# Mutational analysis of a nanobody designed against D-sorbitol dehydrogenase

Target, membrane-bound FAD-containing D-sorbitol dehydrogenase from Betaproteobacteria: MIVSRRQFIRTGVAGSLLLAFSGWLNAAGERRLSSDERAMLAAIAAALLDGALPPAGDERSRLVALTVDGIARTIAGLSVASQREIGELFGLLVLAPGRMVLAGVGKPWREAGVGDVSAFLESWRTSRLALLQGAYAALHDLTFGAWYARPDTWEAIAYPGPPRGYF

Starting nanobody (the binder), numbered sequentially along the chain: QVQLVESGGGLVQPGGSLRLSCAASGFTLSNSFNYWVRQAPGKGPEWLSHMTGYLGITKYTDSVKGRFTISRDNAKNTLYLQMNSLKPDDTAVYYCVAIRFDGRPRTYWGQGTQVTVSS

This is the structural model for those sequences.
């Protein structure tokens, strides 16, 4: 059976469908992030952006929160089908069984350290299961897309300026 | 060895259209973040549009939104920029840029293709 990225996400979150419908959309169709979803995304963003973020402190926390806000805006601009698929993934990861068994993160997301979250992300990135690789790719795309869509983050990737030979 | 090669630039009249191509080799575009950037004479670089790797999420700067369309053909490992309703202010060198996340982020630039919009 060939599993597409879209089909893979739907298949992978089948067990969380009942929770995925609980109040995630508002009247304007904007994707609203729950407190638990924000905590999860903050932990994931902190791990993915660790090399780009300042040390622990108020500035790091601020930049992580801005990234999570950017993720929410990105999701709100996607198709309804994509918003649903992403919501199902988030629902799976915020549930304790999904977090503990599928992600391998023993602590709640609010308490999870960068090391544990990075290990989770690496295990999905390198998984032989297409489902987990696709879920990693979605989390990666949302996080880095939100971060690097903002011009003020380009300095953090050591943007060298225009190539040689421009005017 | 990673390489990005732009093509499709040239001279076009105002109101005209061009399609830029960026052929990638040495890596898979869908595993990287893809950008179009331009630089007009005497100005700094301007990021126009990007496309994310897996989800294909696109964003555009305000000056090109509605006129330019970024797309990718994964089978050809090629990024495109369809440019419609071209204006003299769109005259610039256009660059394809990719950010790979193999270990730490690395930024790769093509050599650029000239687009000139004048009557």
């Amino acid at each position: 059976m060939i599993v597409s990225r879209r089909q893979f996400i739907r298949t992978g979150v089948a067990g969380s469908l009942l929770l995925a419908f609980s109040g995630w959309l508002n009247a304007a169709g904007e994707r609203r992030l729950s407190s638990d979803e924000r905590a999860m995304l903050a932990a994931i963003a902190a791990a993915l952006l660790d090399g780009a973020l300042p040390p622990a402190g108020d500035e790091r926390s601020r930049l992580v929160a801005l990234t999570v806000d950017g993720i929410a805006r990105t999701i709100a601009g996607l198709s309804v089908a994509s918003q649903r698929e992403i919501g199902e993934l988030f629902g799976l990861l915020v549930l304790a069984p999904g977090r503990m068994v599928l992600a391998g993160v023993g602590k709640p997301w609010r308490e999870a350290g960068v090391g544990d979250v990075s290990a989770f992300l690496e295990s999905w990135r390198t998984s032989r299961l297409a489902l987990l690789q696709g879920a990693y790719a979605a989390l990666h795309d949302l996080t880095f897309g939100a971060w690097y869509a903002r011009p003020d983050t380009w300095e953090a990737i050591a943007y060298p300026g225009p190539p040689r030979g421009y005017f | 060895q990673v390489q990005l090669v732009e093509s499709g630039g040239g001279l076009v009249q105002p109101g005209g259209s061009l399609r830029l191509s960026c052929a990638a080799s040495g890596f898979t575009l869908s595993n990287s973040f893809n950008y179009w950037v331009r630089q007009a004479p005497g100005k700094g670089p301007e990021w126009l549009s990007h496309m994310t790797g897996y989800l294909g999420i696109t964003k555009y700067t305000d000056s090109v939104k509605g006129r330019f369309t970024i797309s990718r053909d994964n089978a050809k490992n090629t990024l495109y920029l369809q440019m419609n309703s071209l204006k003299p202010d769109d005259t610039a060198v256009y660059y394809c840029v990719a950010i790979r996340f193999d270990g730490r982020p690395r930024t790769y630039w093509g050599q650029g293709t000239q687009v000139t919009v004048s009557s």

All structures and binding effects described here are computed, not measured.

(1) The binding outlook for T52I/Y54D is likely negative relative to the starting design, which serves as the first reference. The mutations remove a hydroxyl from CDR2 and replace an aromatic ring with an acid. Neither sequence yields a reliable binding pose, so the difference cannot be traced to contacts.

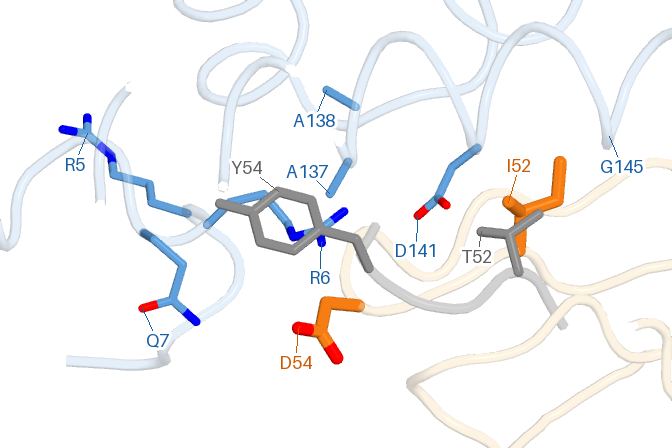
T52I/Y54D near target A137, A138 and D141, with old side chains in gray, new ones in orange and target residues in blue. Only one of the repeated predictions is pictured each time, with dashes for its possible hydrogen bonds; the text follows the consensus of the predictions, so the two can differ.

(2) In the L55F/I57L/F101L candidate, binding is predicted to be weaker than in the reference. All three mutations exchange one hydrophobic side chain for another, two in CDR2 and one in CDR3. The placement on the target remains uncertain and offers no explanation.

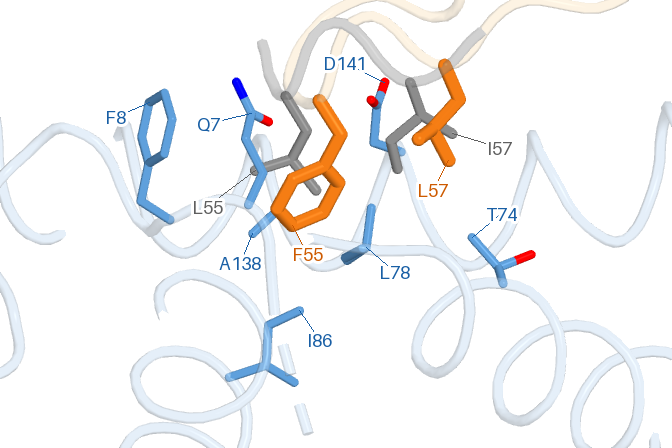
L55F/I57L near target T74, L78, A138 and D141.

(3) G53Q against the reference gives a large predicted advantage to the candidate. The nanobody now adopts a well-defined pose, with Q53 in CDR2 resting against target H140 and its neighbors T52, Y54 and L55 hydrogen bonding to target D141. Glutamine supplies contact surface that glycine lacks and may also restrain the loop. G53Q is carried forward as the new reference.

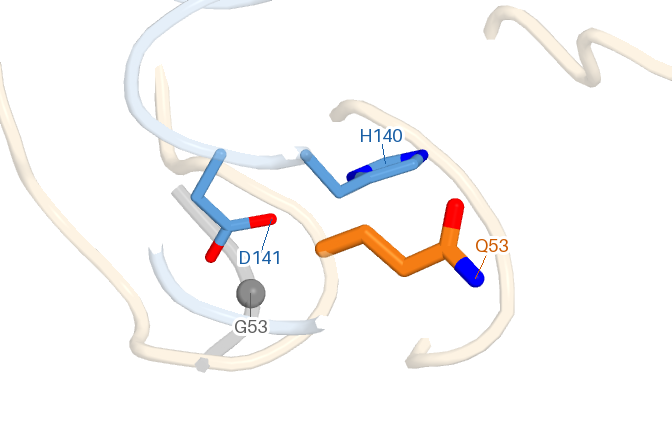
G53Q with target H140 and D141.

(4) In silico, the affinity of the G56M candidate declines relative to the reference. G56 in CDR2 only grazes target D141, and methionine does little more, brushing target R5 and D141. The pose shifts: binder F33 and F101 gain contact with target H140, but binder F33, L55 and I99 leave target Y148, A137 and I157, respectively. The loop may need the flexibility of glycine here.

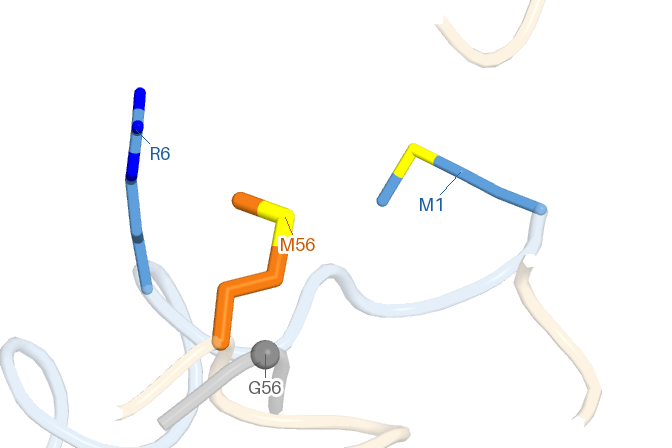
G56M with target M1 and R6.

(5) I57P is predicted to impair binding severely. I57 in CDR2 lightly touches target T74, D141 and L142, whereas proline makes no stable contact. The nanobody shifts, and despite new packing elsewhere it loses the hydrogen bonds from binder T52 to target D141 and from binder Y35 to the target Y148 backbone. Proline probably distorts the backbone that positions CDR2.

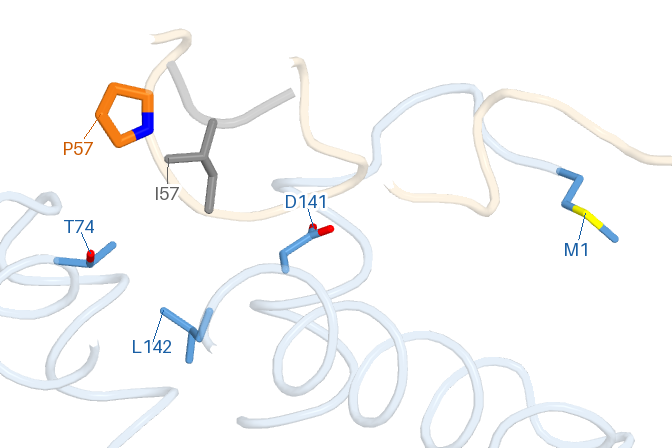
I57P with target T74, D141 and L142.

(6) With Y54R, the nanobody is likely a far poorer binder than the reference. The Y54 ring in CDR2 lies across target Y136, A137, H140 and D141, while its backbone hydrogen bonds to D141. With arginine, no reliable pose remains. A flexible, charged chain appears unable to replace the broad ring, even with an acidic target residue nearby.

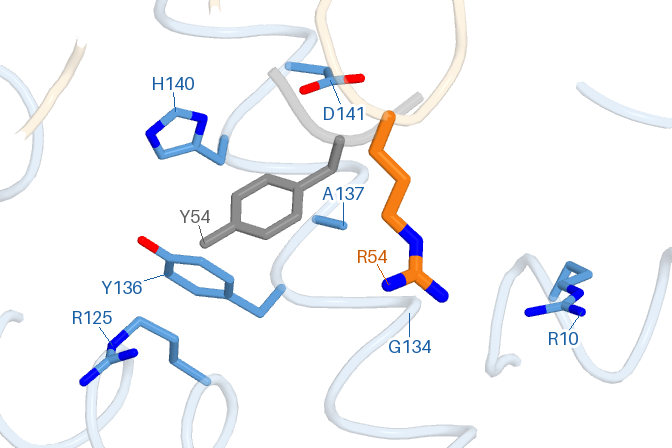
Y54R with target Y136, A137, H140 and D141.

(7) For F33L/T52V/G103N, the binding outlook is likely strongly negative. In the reference, F33 in CDR1 covers target F144, G145 and Y148, T52 hydrogen bonds to target D141, and G103 in CDR3 skims target G51. The candidate has no dependable pose. Valine matches threonine in shape but lacks its hydroxyl, a plausible cause that cannot be separated from the other two mutations.

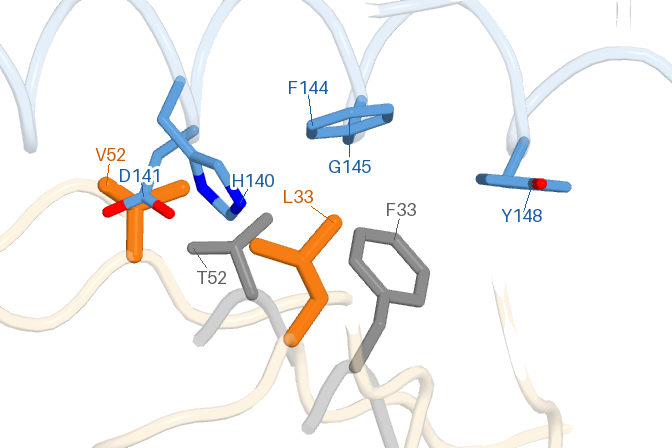
F33L/T52V with target D141, F144, G145 and Y148.

(8) In the Y54N/L55Y/F101Y candidate, predicted binding is much weaker than in the reference. N54 adds a hydrogen bond to target D141 and Y55 adds one to the target G134 backbone. However, N54 no longer reaches target Y136 or H140, and Y101 keeps target F144 while losing target L49 and G51. The added polar bonds apparently do not repay the lost packing.

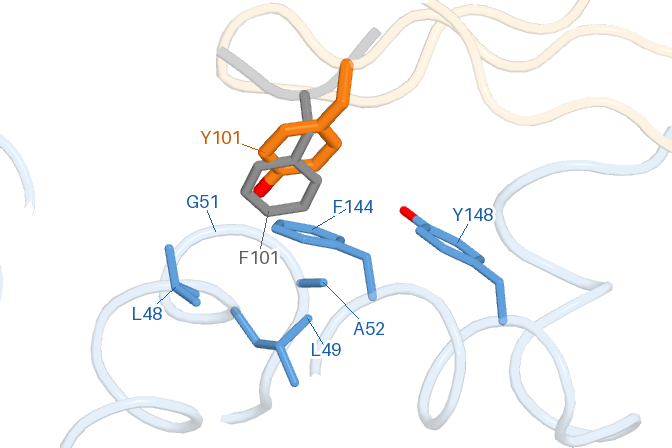
F101Y with target L49, G51, F144 and Y148.

(9) P105Y against the reference leaves the predicted advantage with the reference. P105 in CDR3 sits against target A52, while the larger tyrosine contacts target F144 instead. The pose moves, adding framework contacts but separating binder F101 from target F144 and binder I99 from target I157. The new ring may displace useful CDR3 packing.

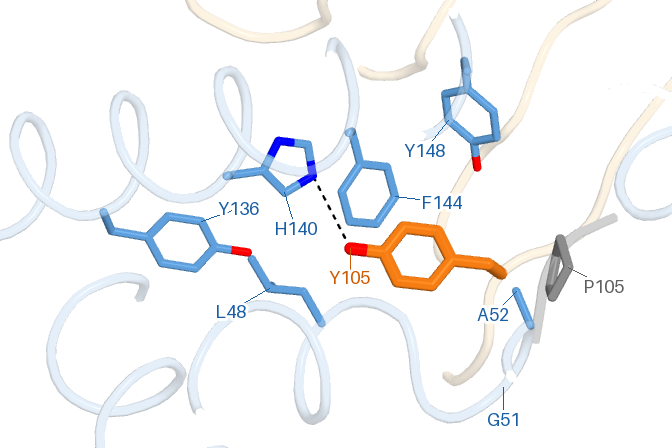
P105Y with target A52, F144 and Y148.

(10) In silico, I57V/K59L shows a steep fall in affinity relative to the reference. The mutations shorten one CDR2 side chain and remove the charge from another, and no reliable pose survives. I57 makes only light contacts in the reference, and K59 merely brushes target A149, so the contacts do not account for a loss this large.

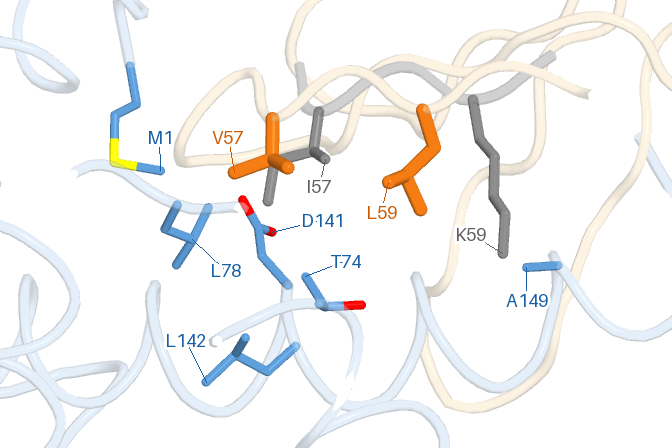
I57V/K59L with target T74, D141, L142 and A149.

(11) Y54S greatly impairs predicted binding. Serine retains the backbone hydrogen bond to target D141 but none of the packing made by tyrosine. The pose shifts, and binder F33 and Y35 both lose their contacts with target Y148. This single mutation indicates that the backbone bond is insufficient without the ring.

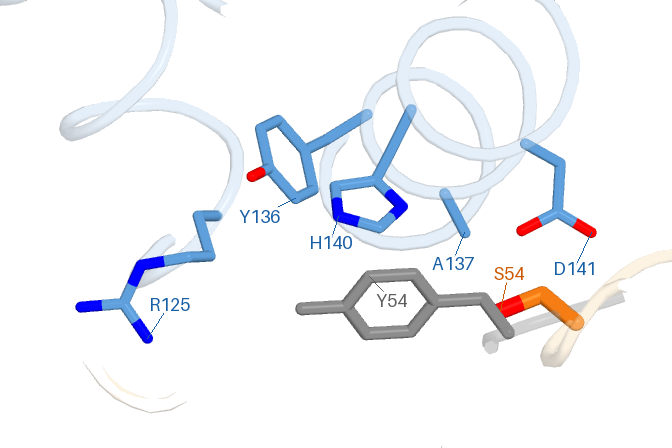
Y54S with target Y136, A137, H140 and D141.

(12) With F33I/H50M/F101L, the nanobody is likely a better binder than the reference. I33 keeps only target Y148 among its former partners, M50 in CDR2 takes over the histidine's contacts with target G145 and A149, and L101 leaves target L49 and G51 to pack against target F144 and Y148. In the shifted pose, framework V37 reaches target W154 and binder K59 hydrogen bonds to target T74. Aliphatic side chains may fit this aromatic surface better than the rings they replace, although no mutation is tested alone. All three enter the reference.

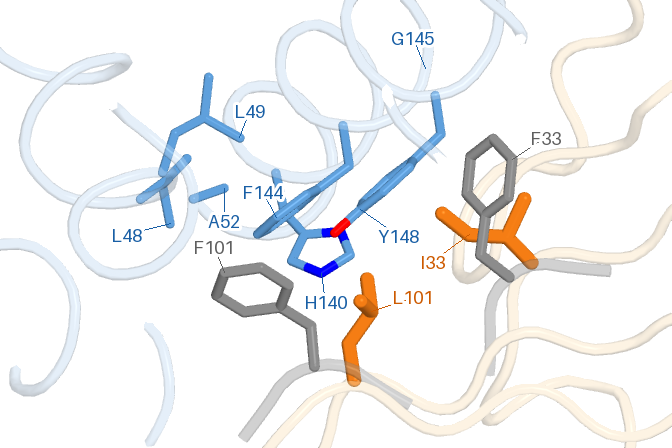
F33I/F101L with target F144, G145 and Y148.

(13) The binding outlook for G56N/R100D/L101N is likely negative. N56, like glycine, only grazes target D141, and CDR3 position 100 makes no lasting contact with either charge. N101 stays against target F144 and Y148 and adds a hydrogen bond to the latter. Elsewhere, binder Y35 and V37 lose target W154, and binder P105 loses target I157, which may outweigh the new bond.

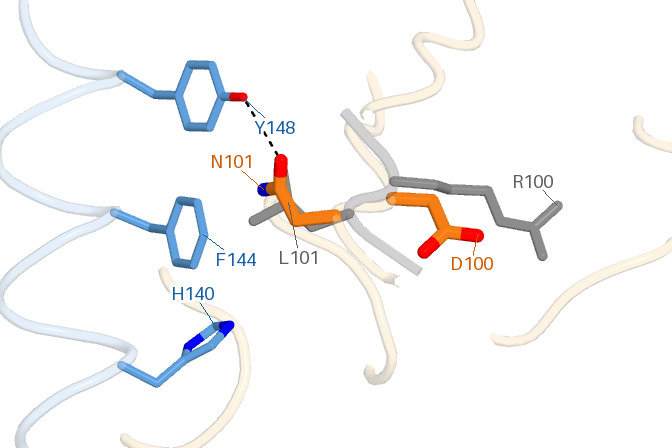
R100D/L101N with target H140, F144 and Y148.

(14) In the L55R/I57F/T107Y candidate, binding is expected to be far weaker than in the reference. R55 adds a salt bridge to target E85 and a hydrogen bond to the target G134 backbone. F57 trades target T74 for A138, D141 and L142, and Y107 in CDR3 replaces a hydrogen bond to the target I157 backbone with packing on target I157 and Y159. Yet binder Y35 and V37 lose target W154, and binder Y54 loses target Y136. The bulkier residues may keep these established contacts from closing.

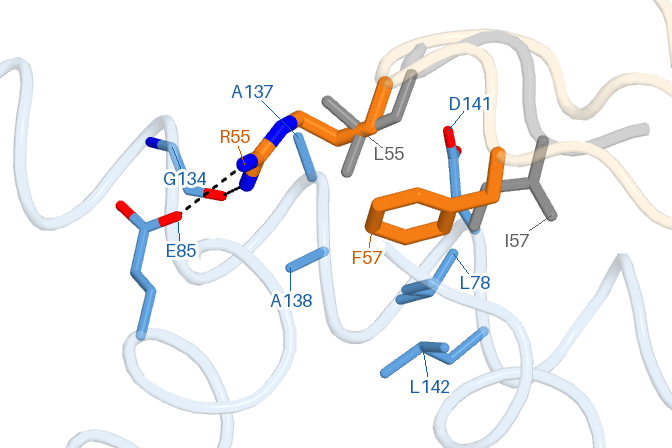
L55R/I57F with target L78, E85, A138 and D141.

(15) T52F/L55F/I57L against the reference gives a wide predicted advantage to the reference. Before mutation, binder T52 and L55 engage target D141, L55 also covers target A137 and A138, and I57 contacts target T74 and L78. Afterwards the pose is unresolved. Crowding by two new rings and removal of the T52 hydroxyl are both possible causes.

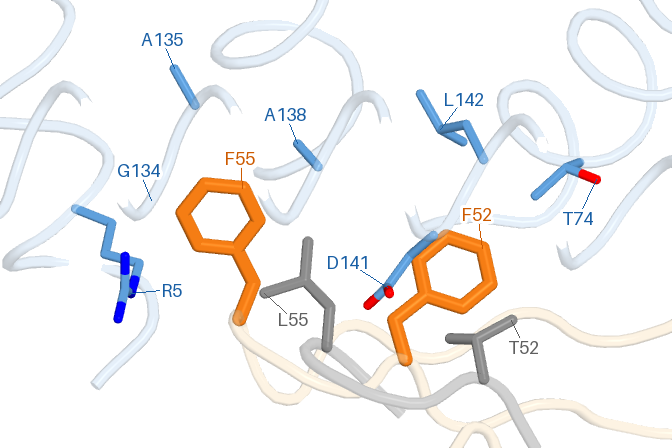
T52F/L55F with target A138, D141 and L142.

(16) In silico, the affinity of Y35S/T107I improves over the reference. S35 in CDR1 gives up the hydrogen bond to the target Y148 backbone but still touches target W154. I107 exchanges its hydrogen bond for packing on target W154, I157 and A158. Binder V97 and I99 also gain contact with target W154, and binder W47 with target A149. Together, the smaller residue and the more hydrophobic one may let the nanobody close around the tryptophan. Both are carried forward.

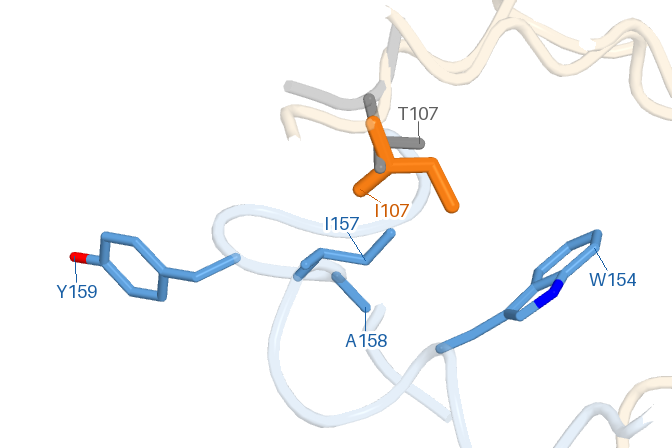
T107I with target W154, I157, A158 and Y159.

(17) Y54D is predicted to weaken binding sharply. Aspartate keeps the backbone hydrogen bond to target D141 and contact with target A137, but loses target Y136 and H140 and places a negative charge beside D141. Binder L55 and K59 also lose their contacts with target A137 and G145, respectively. Repulsion probably compounds the loss of the ring, which was costly with neutral serine too.

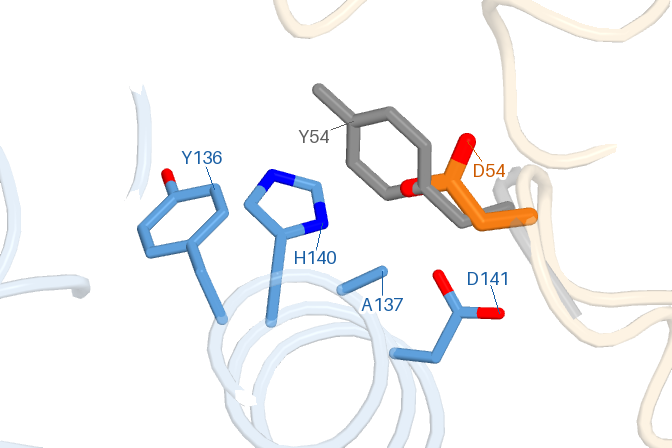
Y54D with target Y136, A137, H140 and D141.

(18) With I33S/Q53Y/I99V, the nanobody is likely a much poorer binder than the reference. In the reference, I33 contacts target F144 and Y148, Q53 contacts target H140, and I99 spans target Y148, W154 and I157. The candidate has no reliable pose. Trimming two hydrophobic residues and enlarging position 53 could each contribute.

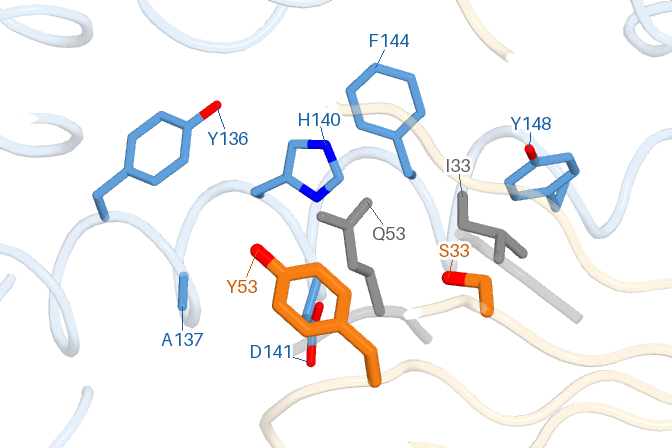
I33S/Q53Y with target H140, F144 and Y148.

The best design overall is candidate 16, which carries F33I/Y35S/H50M/G53Q/F101L/T107I. Its modelled interface is well defined, and it is predicted to bind far better than the starting design.

Final sequence: QVQLVESGGGLVQPGGSLRLSCAASGFTLSNSINSWVRQAPGKGPEWLSMMTQYLGITKYTDSVKGRFTISRDNAKNTLYLQMNSLKPDDTAVYYCVAIRLDGRPRIYWGQGTQVTVSS

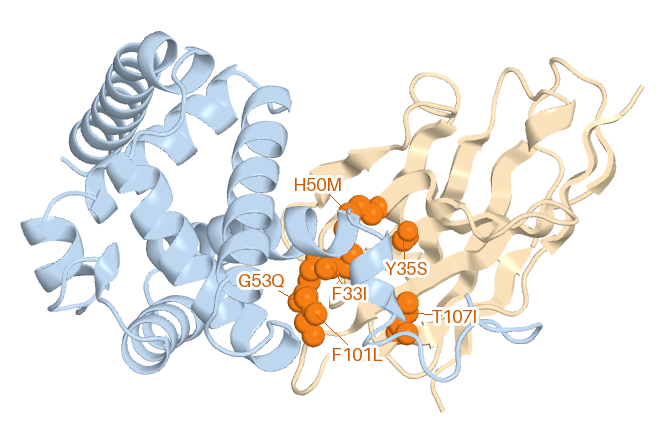
The final complex, with the target in pale blue, the binder in pale orange and side chains that differ from the start as orange spheres.

Against this target, the predictions favor a binder that covers three adjoining areas. Around target Y136 to D141, they favor glutamine at binder position 53, the only gain isolated by a single mutation, and tyrosine at 54, where arginine, serine and aspartate each fail alone. Binder T52 and the backbones of Y54 and L55 supply hydrogen bonds to target D141, while binder I57 and K59 extend the contact to target T74.

Over target F144 to A149, the predictions favor aliphatic side chains: binder I33, M50 and L101. Around target W154 and I157, they favor a small residue at binder position 35 paired with isoleucine at 107, supported by binder V37, W47, V97, I99 and W109. These preferences come from combined mutations and are less certain position by position.

The predictions disfavor removing the ring at binder position 54, replacing G56, and placing proline at 57 or tyrosine at 105. Every candidate that removes the T52 hydroxyl or enlarges L55 also fares worse, though always alongside other mutations. Added hydrogen bonds or salt bridges do not rescue candidates that lose packing on target Y136, H140 or W154.